Mutating a minibinder against a bacterial spermidine acetyltransferase

Target sequence: MVTLIDINKDNWEICAELSVSDVQAQFIASNLYSIAEVQFLPSFKLKGISYNNELAGMVMYGIDPDDGNYWIYRFMIDVFFQGKGIGKQAMALVIDDIKANNHQHIPLLIVGYHQDNKLAHYFYQRSGFNFQRVADWGENIAQLQLV

Starting minibinder sequence: RLLSKADKREVIAKLKKAWEAMKPIIKKYKGKNDAESIEQLREELEEELKKVFSGDQYEDFAKALLNAIVDLVR

Folding the sequences together gives this model.
Amino acid sequence: MVTLIDINKDNWEICAELSVSDVQAQFIASNLYSIAEVQFLPSFKLKGISYNNELAGMVMYGIDPDDGNYWIYRFMIDVFFQGKGIGKQAMALVIDDIKANNHQHIPLLIVGYHQDNKLAHYFYQRSGFNFQRVADWGENIAQLQLV
Amino acid sequence: RLLSKADKREVIAKLKKAWEAMKPIIKKYKGKNDAESIEQLREELEEELKKVFSGDQYEDFAKALLNAIVDLVR
């Protein structure tokens, strides 16, 4: 059973230690970066992805202050939890939460991912995102219609 | 966004170094809720963060991270 949970004093260290494969990693587990980044982004939520009462991943999403669209800034499933359909279920929960709170009728949910990350490309495509462009900073940009 | 994409990569690299140093400190103070232990935790974490962040980087990003970690440990 996949659920979204709050990050709190009981689970944040586990969250910070979650990791992707060496091929998927760039610098750190990125979850610590997200913990700091969300302090500057008041419309964003930072949620743990729970699988059968175990912390299996993390997601960070909200309204981007620069362009006014919804964005997922971070979405990761720990390497030992990958390949179990957890990511697909978690993405559905995130999209449902965004739609339930989208009182402003913001039309788009945006993601960015590294051009070499084929797994992310197929994952977002299968989740209903459509590739749009390569951003100035080099990431693939894809979008999903919320309305 | 707080930082540019290039600045984000630099911050992430510095966080990787700091995280490895901070993990044993966090473990050392886990479950110690008295005011002296919390103050010592903050001081030791701050010392490690200052080794990799300086000037504007510390006052903005690393300080926010320190405060978030101390609140989560409490």

The site on the enzyme includes helical residues such as Trp12, Glu17, Leu32, Tyr33, Ala36 and Phe40, loop residues such as Ala29, Ser30 and Trp137, and the strand residues Arg74 and Glu139. All structures and binding changes here are computed, not measured. Mutations are always in the binder, and each mutant is compared with the parent sequence, the best design up to that point. The first parent is the starting binder, which has no reliable predicted position on the target.

1. With alanine in place of Ile69, in the third helix, the binder is predicted to underperform the parent sequence. The mutation removes most of a hydrophobic side chain, but neither version docks reliably, so no lost contact can be blamed. Ile69 stays.

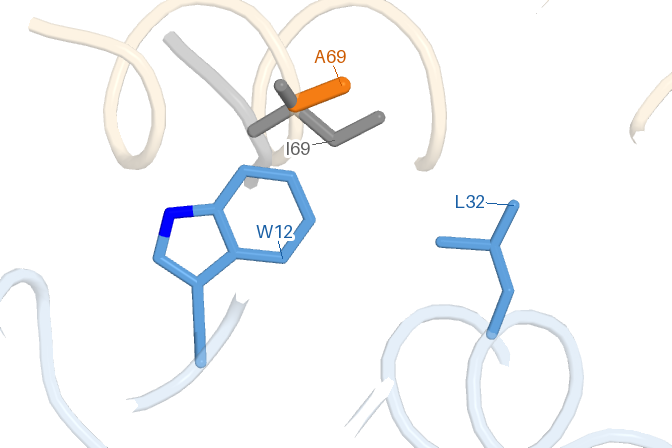
Alanine in place of Ile69 near the target's Trp12 and Leu32, with the old side chain gray, the new one orange and target residues blue. Only one of the repeated predictions is pictured each time, with dashes for its possible hydrogen bonds; a bond that most other predictions lack is treated as absent in the text.

2. On this prediction, glutamate in place of Ala64 would make binding weaker. A small third-helix side chain becomes long and charged, although with both placements uncertain we cannot say what it meets. Ala64 stays.

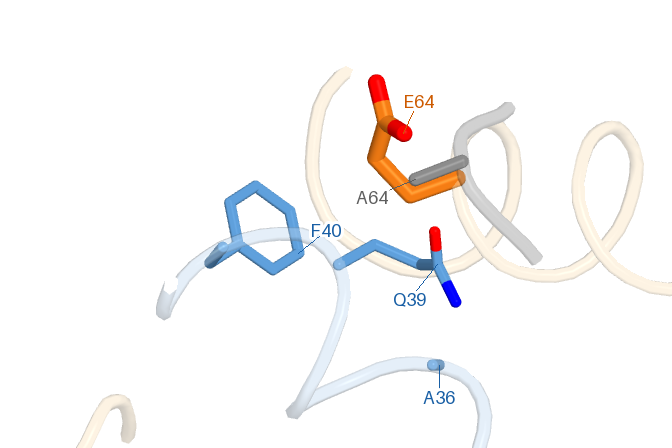
Glutamate in place of Ala64, with the target's Ala36, Gln39 and Phe40.

3. The mutant with glycine in place of Ala13, leucine in place of Lys16 and glutamate in place of Ile26 is predicted to bind less well than the parent. Glycine tends to loosen helices, and the other first-helix mutations remove and add a charge. No dependable contacts separate their effects, and all three are dropped.

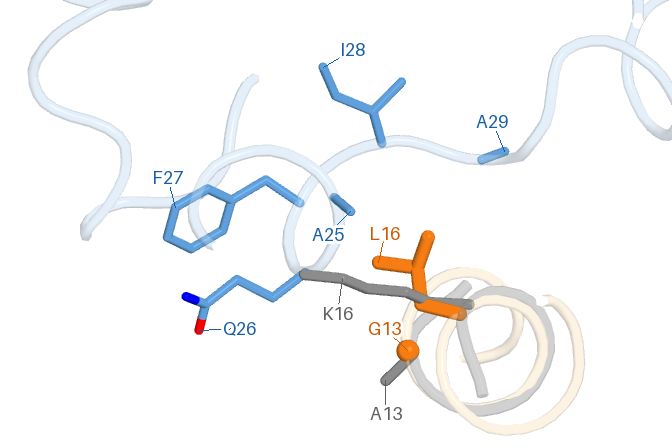
Leucine in place of Lys16 and glycine in place of Ala13 by target residues Ala25 to Ala29, with the old binder overlaid on the new pose.

4. With aspartate in place of the binder's Arg74, the design appears, in the model, to underperform the parent. This reverses the charge of the last side chain, but no trustworthy interface explains the result. The arginine stays.

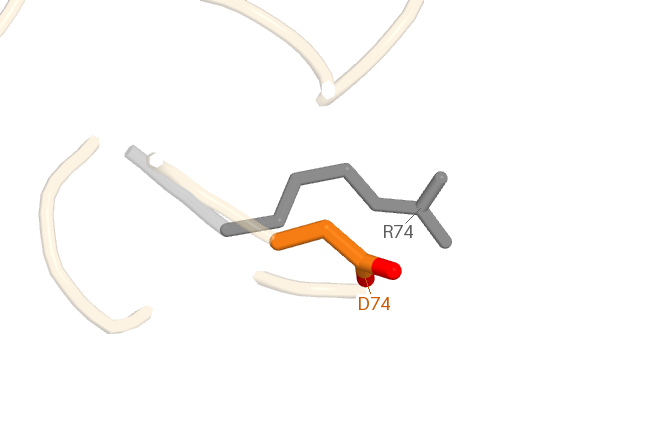
Aspartate in place of the binder's Arg74, with no target residue near enough to draw.

5. Arginine in place of Leu72 would weaken binding, on this prediction. A hydrophobic residue late in the third helix becomes positively charged, and the docking remains unresolved. Leu72 stays.

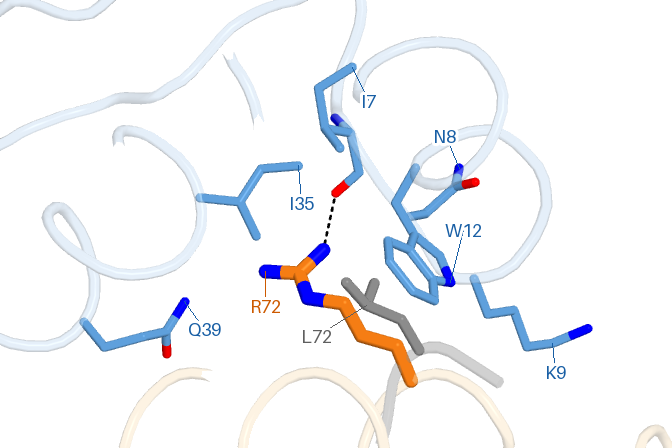
Arginine in place of Leu72, with the target's Ile7, Asn8, Lys9, Trp12, Ile35 and Gln39.

6. The mutant with glutamate in place of Leu72 also has poorer predicted binding than the parent and is discarded. There are still no reliable contacts to read, but since either charge fares badly, the position may need hydrophobic character.

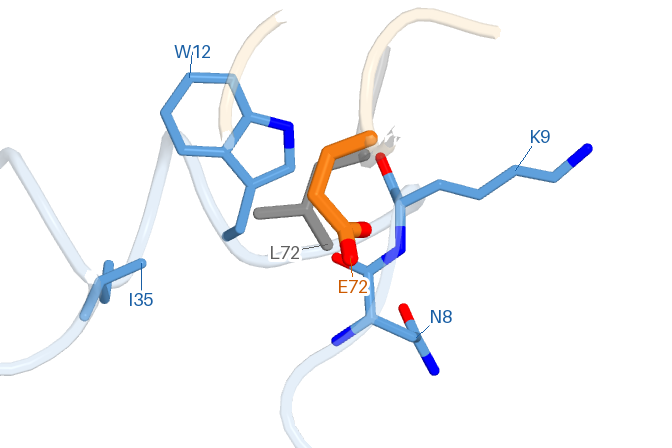
Glutamate in place of Leu72, with the target's Asn8, Lys9, Trp12 and Ile35.

7. With alanine in place of Lys5, the binder is expected to roughly match the parent. Removing this charge early in the first helix leaves the placement as uncertain as before, and the parent is retained.

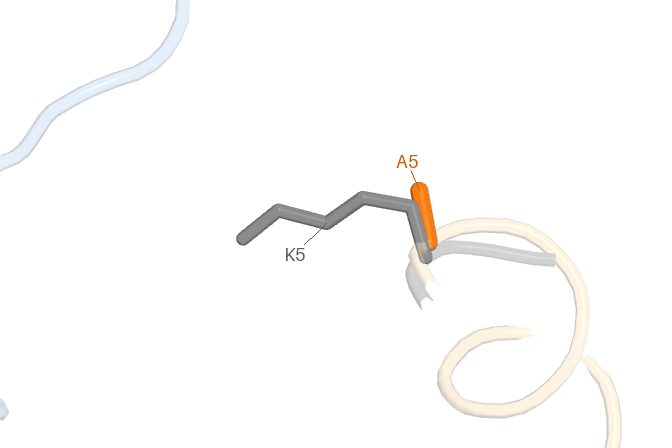
Alanine in place of Lys5, with the old binder overlaid on the new pose and no target residue within drawing range.

8. On this prediction, alanine in place of Trp19 would make binding weaker. The first helix loses a large aromatic surface, which could serve either the fold or the interface; the unsettled poses cannot tell us which. Trp19 stays.

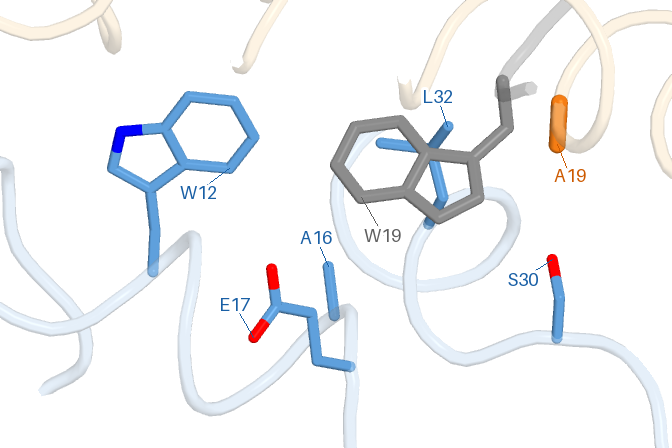
Alanine in place of Trp19, with the target's Trp12, Ala16, Glu17, Ser30 and Leu32.

9. The mutant with alanine in place of Val73 is judged about equal to the parent in predicted binding. Trimming the end of the third helix yields no convincing docking, and the valine is kept.

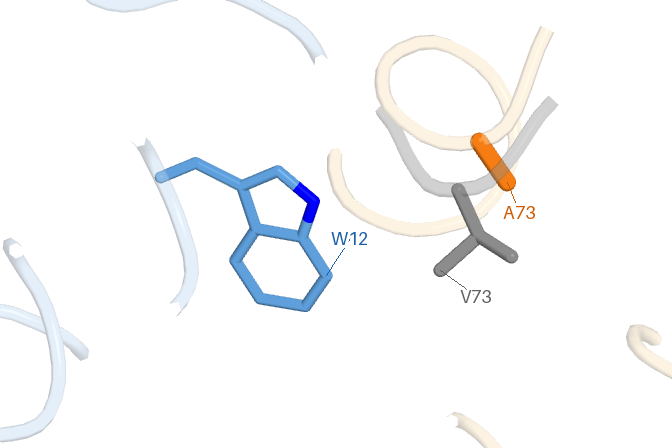
Alanine in place of Val73, beside the target's Trp12.

10. With proline in place of Ala64, the binder is predicted to underperform the parent. Proline cannot donate a backbone hydrogen bond and may disturb the third helix, though no firm contacts support an explanation. Alanine stays, having outranked both proline and glutamate.

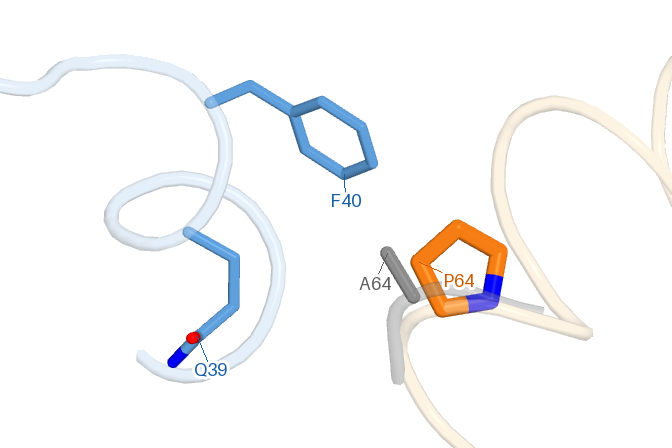
Proline in place of Ala64, with the target's Gln39 and Phe40.

11. Leucine in place of Ile69 would make binding weaker, according to the prediction. Since both an isomer and the smaller alanine fare worse, side-chain shape may matter here, but the poses are too uncertain to confirm it. Ile69 stays.

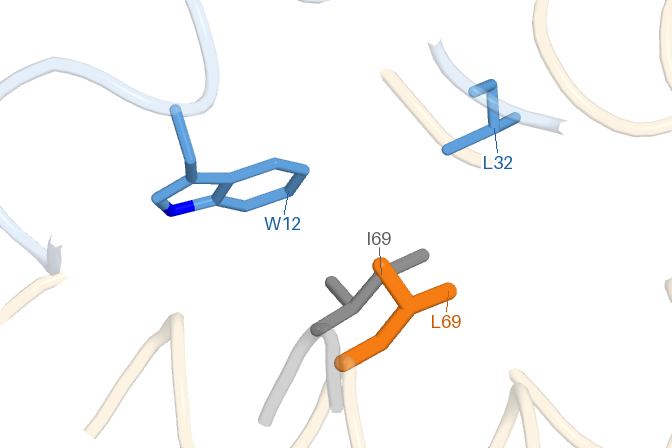
Leucine in place of Ile69, with the target's Trp12 and Leu32.

12. The mutant with aspartate in place of Ile12 is predicted to bind better than the parent. The binder now takes up a credible position on the target. Its Asp12, in the first helix, rests against the target's Ala29 and Ser30 and hydrogen-bonds to both the backbone and side chain of Ser30. Isoleucine's side chain cannot form such bonds, and their directional nature plausibly fixes the pose. This mutant becomes the parent.

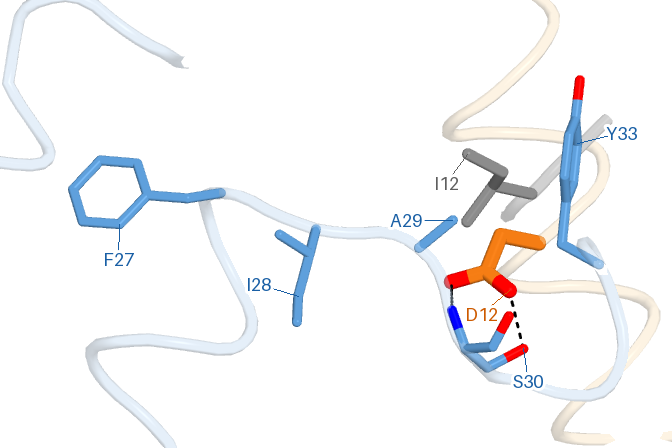
Aspartate in place of Ile12, with the target's Phe27, Ile28, Ala29, Ser30 and Tyr33.

13. With arginine in place of Lys8, the binder appears to match the parent in predicted binding. This first-helix side chain shifts from the target's Tyr33 to Ala29, but remains a positive charge near the target's Arg74. Elsewhere, binder Lys5 gains contact with target His114, while binder Leu65 and Val73 lose target Ala36 and Trp12, respectively. The likely repulsion persists, and Lys8 stays.

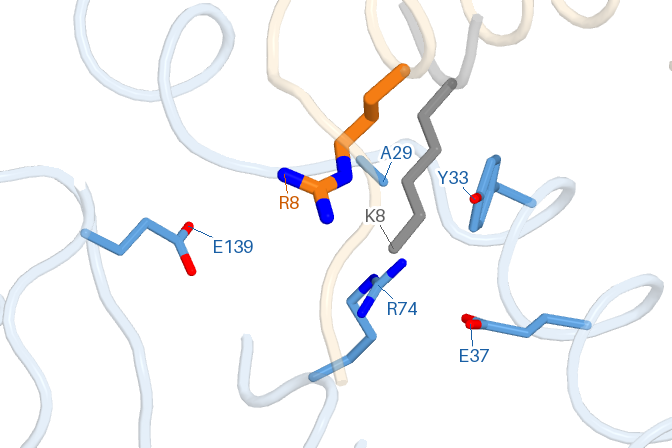
Arginine in place of Lys8, with the target's Ala29, Tyr33, Glu37, Arg74 and Glu139.

14. On this prediction, valine in place of Arg1, phenylalanine in place of Ile26 and isoleucine in place of Leu72 would together weaken binding. In the parent, Arg1 has no steady partner, Ile26 lies against the target's Trp12, and Leu72 touches both that tryptophan and the target's Asn8. The mutant no longer docks reliably. Reshaping the fit around the tryptophan may be responsible, but no mutation is isolated, and all are dropped.

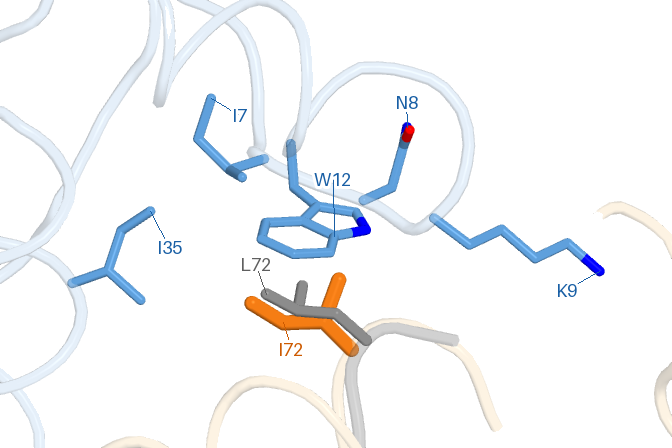
Isoleucine in place of Leu72, with the target's Ile7, Asn8, Lys9, Trp12 and Ile35.

15. The mutant with tyrosine in place of Asp12 has weaker predicted binding than the parent. The well-defined pose, with its hydrogen bonds to the target's Ser30, disappears. Like the original isoleucine, tyrosine lacks the short carboxylate that seems to suit this loop. Asp12 stays.

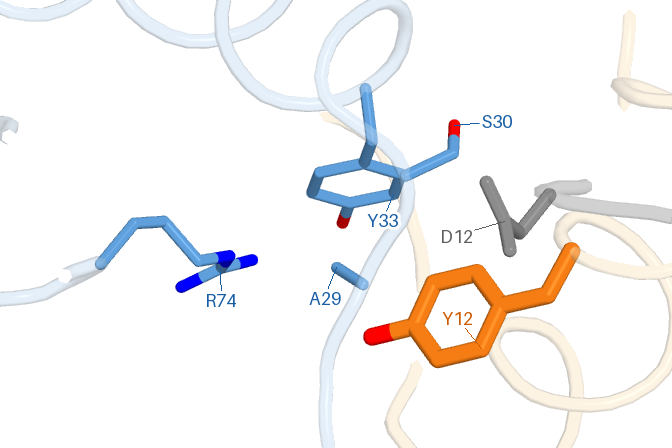
Tyrosine in place of Asp12, with the target's Ala29, Ser30, Tyr33 and Arg74.

16. With glutamate in place of Asp12, tyrosine in place of Phe61 and phenylalanine in place of Leu65, the binder is predicted to fall far below the parent. Previously, Asp12 held the target's Ser30, Phe61 nestled against its Tyr33, Ala36 and Phe40, and Leu65 met its Ala36. Now the placement is unreliable. Each mutation looks conservative, yet each enlarges an interface side chain, so crowding is plausible, though we cannot say where. None is kept.

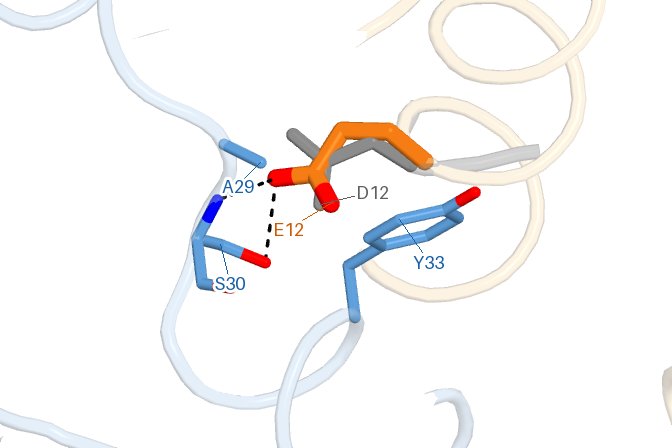
Glutamate in place of Asp12, with the target's Ala29, Ser30 and Tyr33.

17. On this prediction, glutamate in place of Lys8 would make binding much stronger. Lysine touched the target's Tyr33 but sat near its positively charged Arg74. Glutamate keeps the Tyr33 contact, adds Ala29 and forms a salt bridge with that arginine. Given that arginine at position 8 made little difference, turning repulsion into attraction is the likely cause, even though binder Lys5 now lies near the target's Arg74. This mutant becomes the parent.

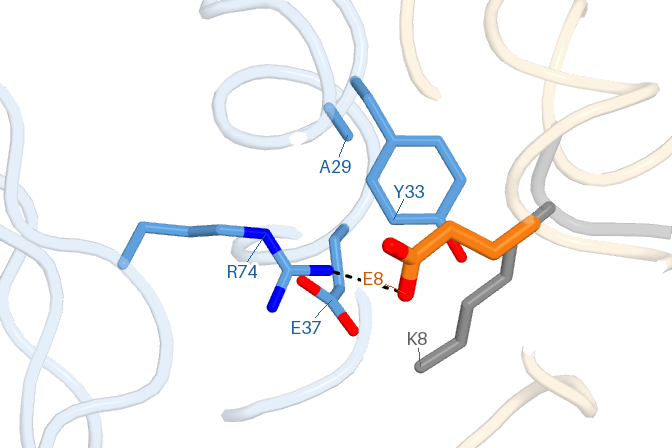
Glutamate in place of Lys8, with the target's Ala29, Tyr33, Glu37 and Arg74.

18. The mutant with leucine in place of Arg1, tryptophan in place of Leu3 and valine in place of Ile69 is predicted to bind less well than the parent. In the opening loop, Arg1 lay near the target's Arg74 but formed a salt bridge with its Glu139; leucine merely grazes target Asp66. Tryptophan only brushes the target's Tyr33, where Leu3 sat snugly, while Val69 preserves contact with target Trp12. Binder Leu2 also loses target Glu37 and Phe40, and binder Leu65 loses target Ile35. A loosened loop may explain the result, but the effects cannot be separated. The parent stays.

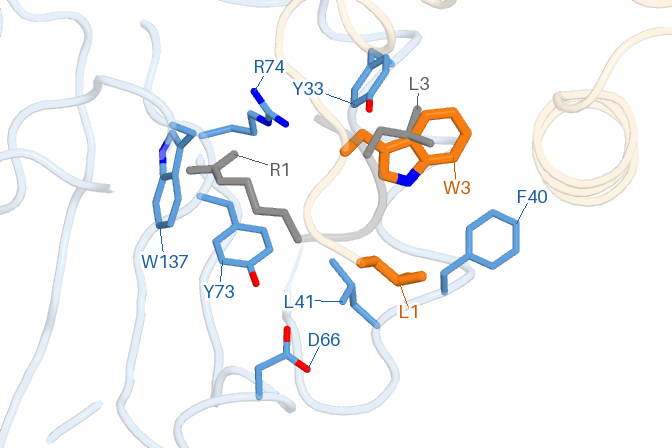
Leucine in place of Arg1 and tryptophan in place of Leu3, with target residues including Tyr33, Phe40, Asp66 and Arg74.

19. With proline in place of Lys5, leucine in place of Lys14 and methionine in place of Leu15, the binder is predicted to outbind the parent. Proline, often tolerated near the start of a helix, keeps Lys5's contact with the target's Trp137. It gives up contact and a salt bridge with target Glu139 but removes a positive charge near target Arg74. Flexible Met15 retains target Leu32 and Tyr33 and also reaches Ala36, while position 14 has no steady partner either way. Binder Arg1 gains a hydrogen bond to the backbone of target Gly112, although binder Leu2 and Phe61 lose target Glu37, and binder Leu65 loses target Ile35. Less repulsion and fuller packing may both help, but the credit cannot be divided. All three are kept.

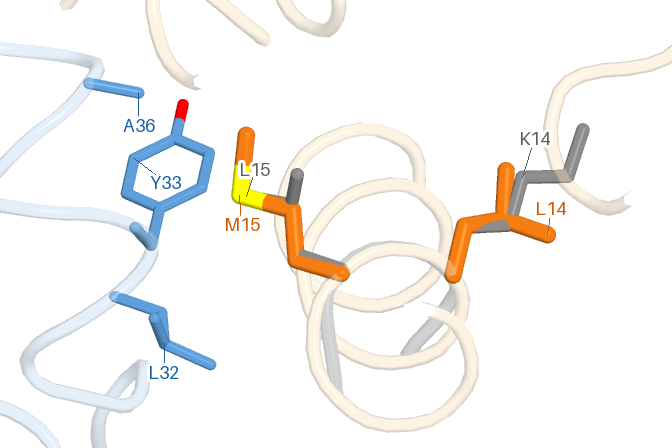
Methionine in place of Leu15 and leucine in place of Lys14, with the target's Leu32, Tyr33 and Ala36.

The best design overall carries Pro5, Glu8, Asp12, Leu14 and Met15. It has a confidently modelled interface and is predicted to bind far better than the starting binder.

Final sequence: RLLSPADEREVDALMKKAWEAMKPIIKKYKGKNDAESIEQLREELEEELKKVFSGDQYEDFAKALLNAIVDLVR

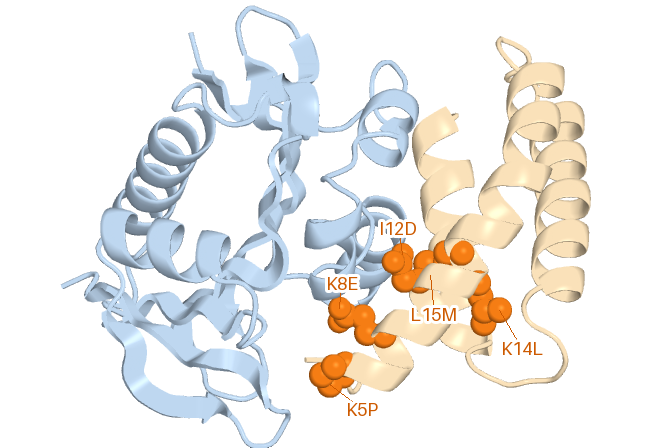
The whole final complex, with the target pale blue, the binder pale orange and side chains that differ from the start as orange spheres.

Against this target, the predictions most clearly favor two acidic residues on the binder's first helix, each supported by a single mutation. Position 12 favors aspartate, hydrogen-bonded to the target's Ser30, over isoleucine or tyrosine. Position 8 favors glutamate, paired with the target's Arg74, despite a nearby like charge on target Glu37.

Around them, the modelled interface is largely hydrophobic. Binder Leu3, Val11, Met15 and Phe61 gather around target Tyr33, and binder Trp19, Ile26, Ile69, Leu72 and Val73 around target Trp12. Binder Ala64 fits against target Ala36, Gln39 and Phe40, and binder Pro5 against target Trp137. Polar links complete the site: binder Arg1 pairs with target Glu139, while binder Trp19 and Lys23 engage target Glu17. The individual worth of these contacts is less certain, since they were tested in groups, before the pose settled, or not at all.

The predictions favor keeping tryptophan at binder position 19, alanine at 64, isoleucine at 69 and leucine at 72. They argue against a positive charge at 8, either charge at 72, and enlarging the side chains at 12, 61 and 65 together.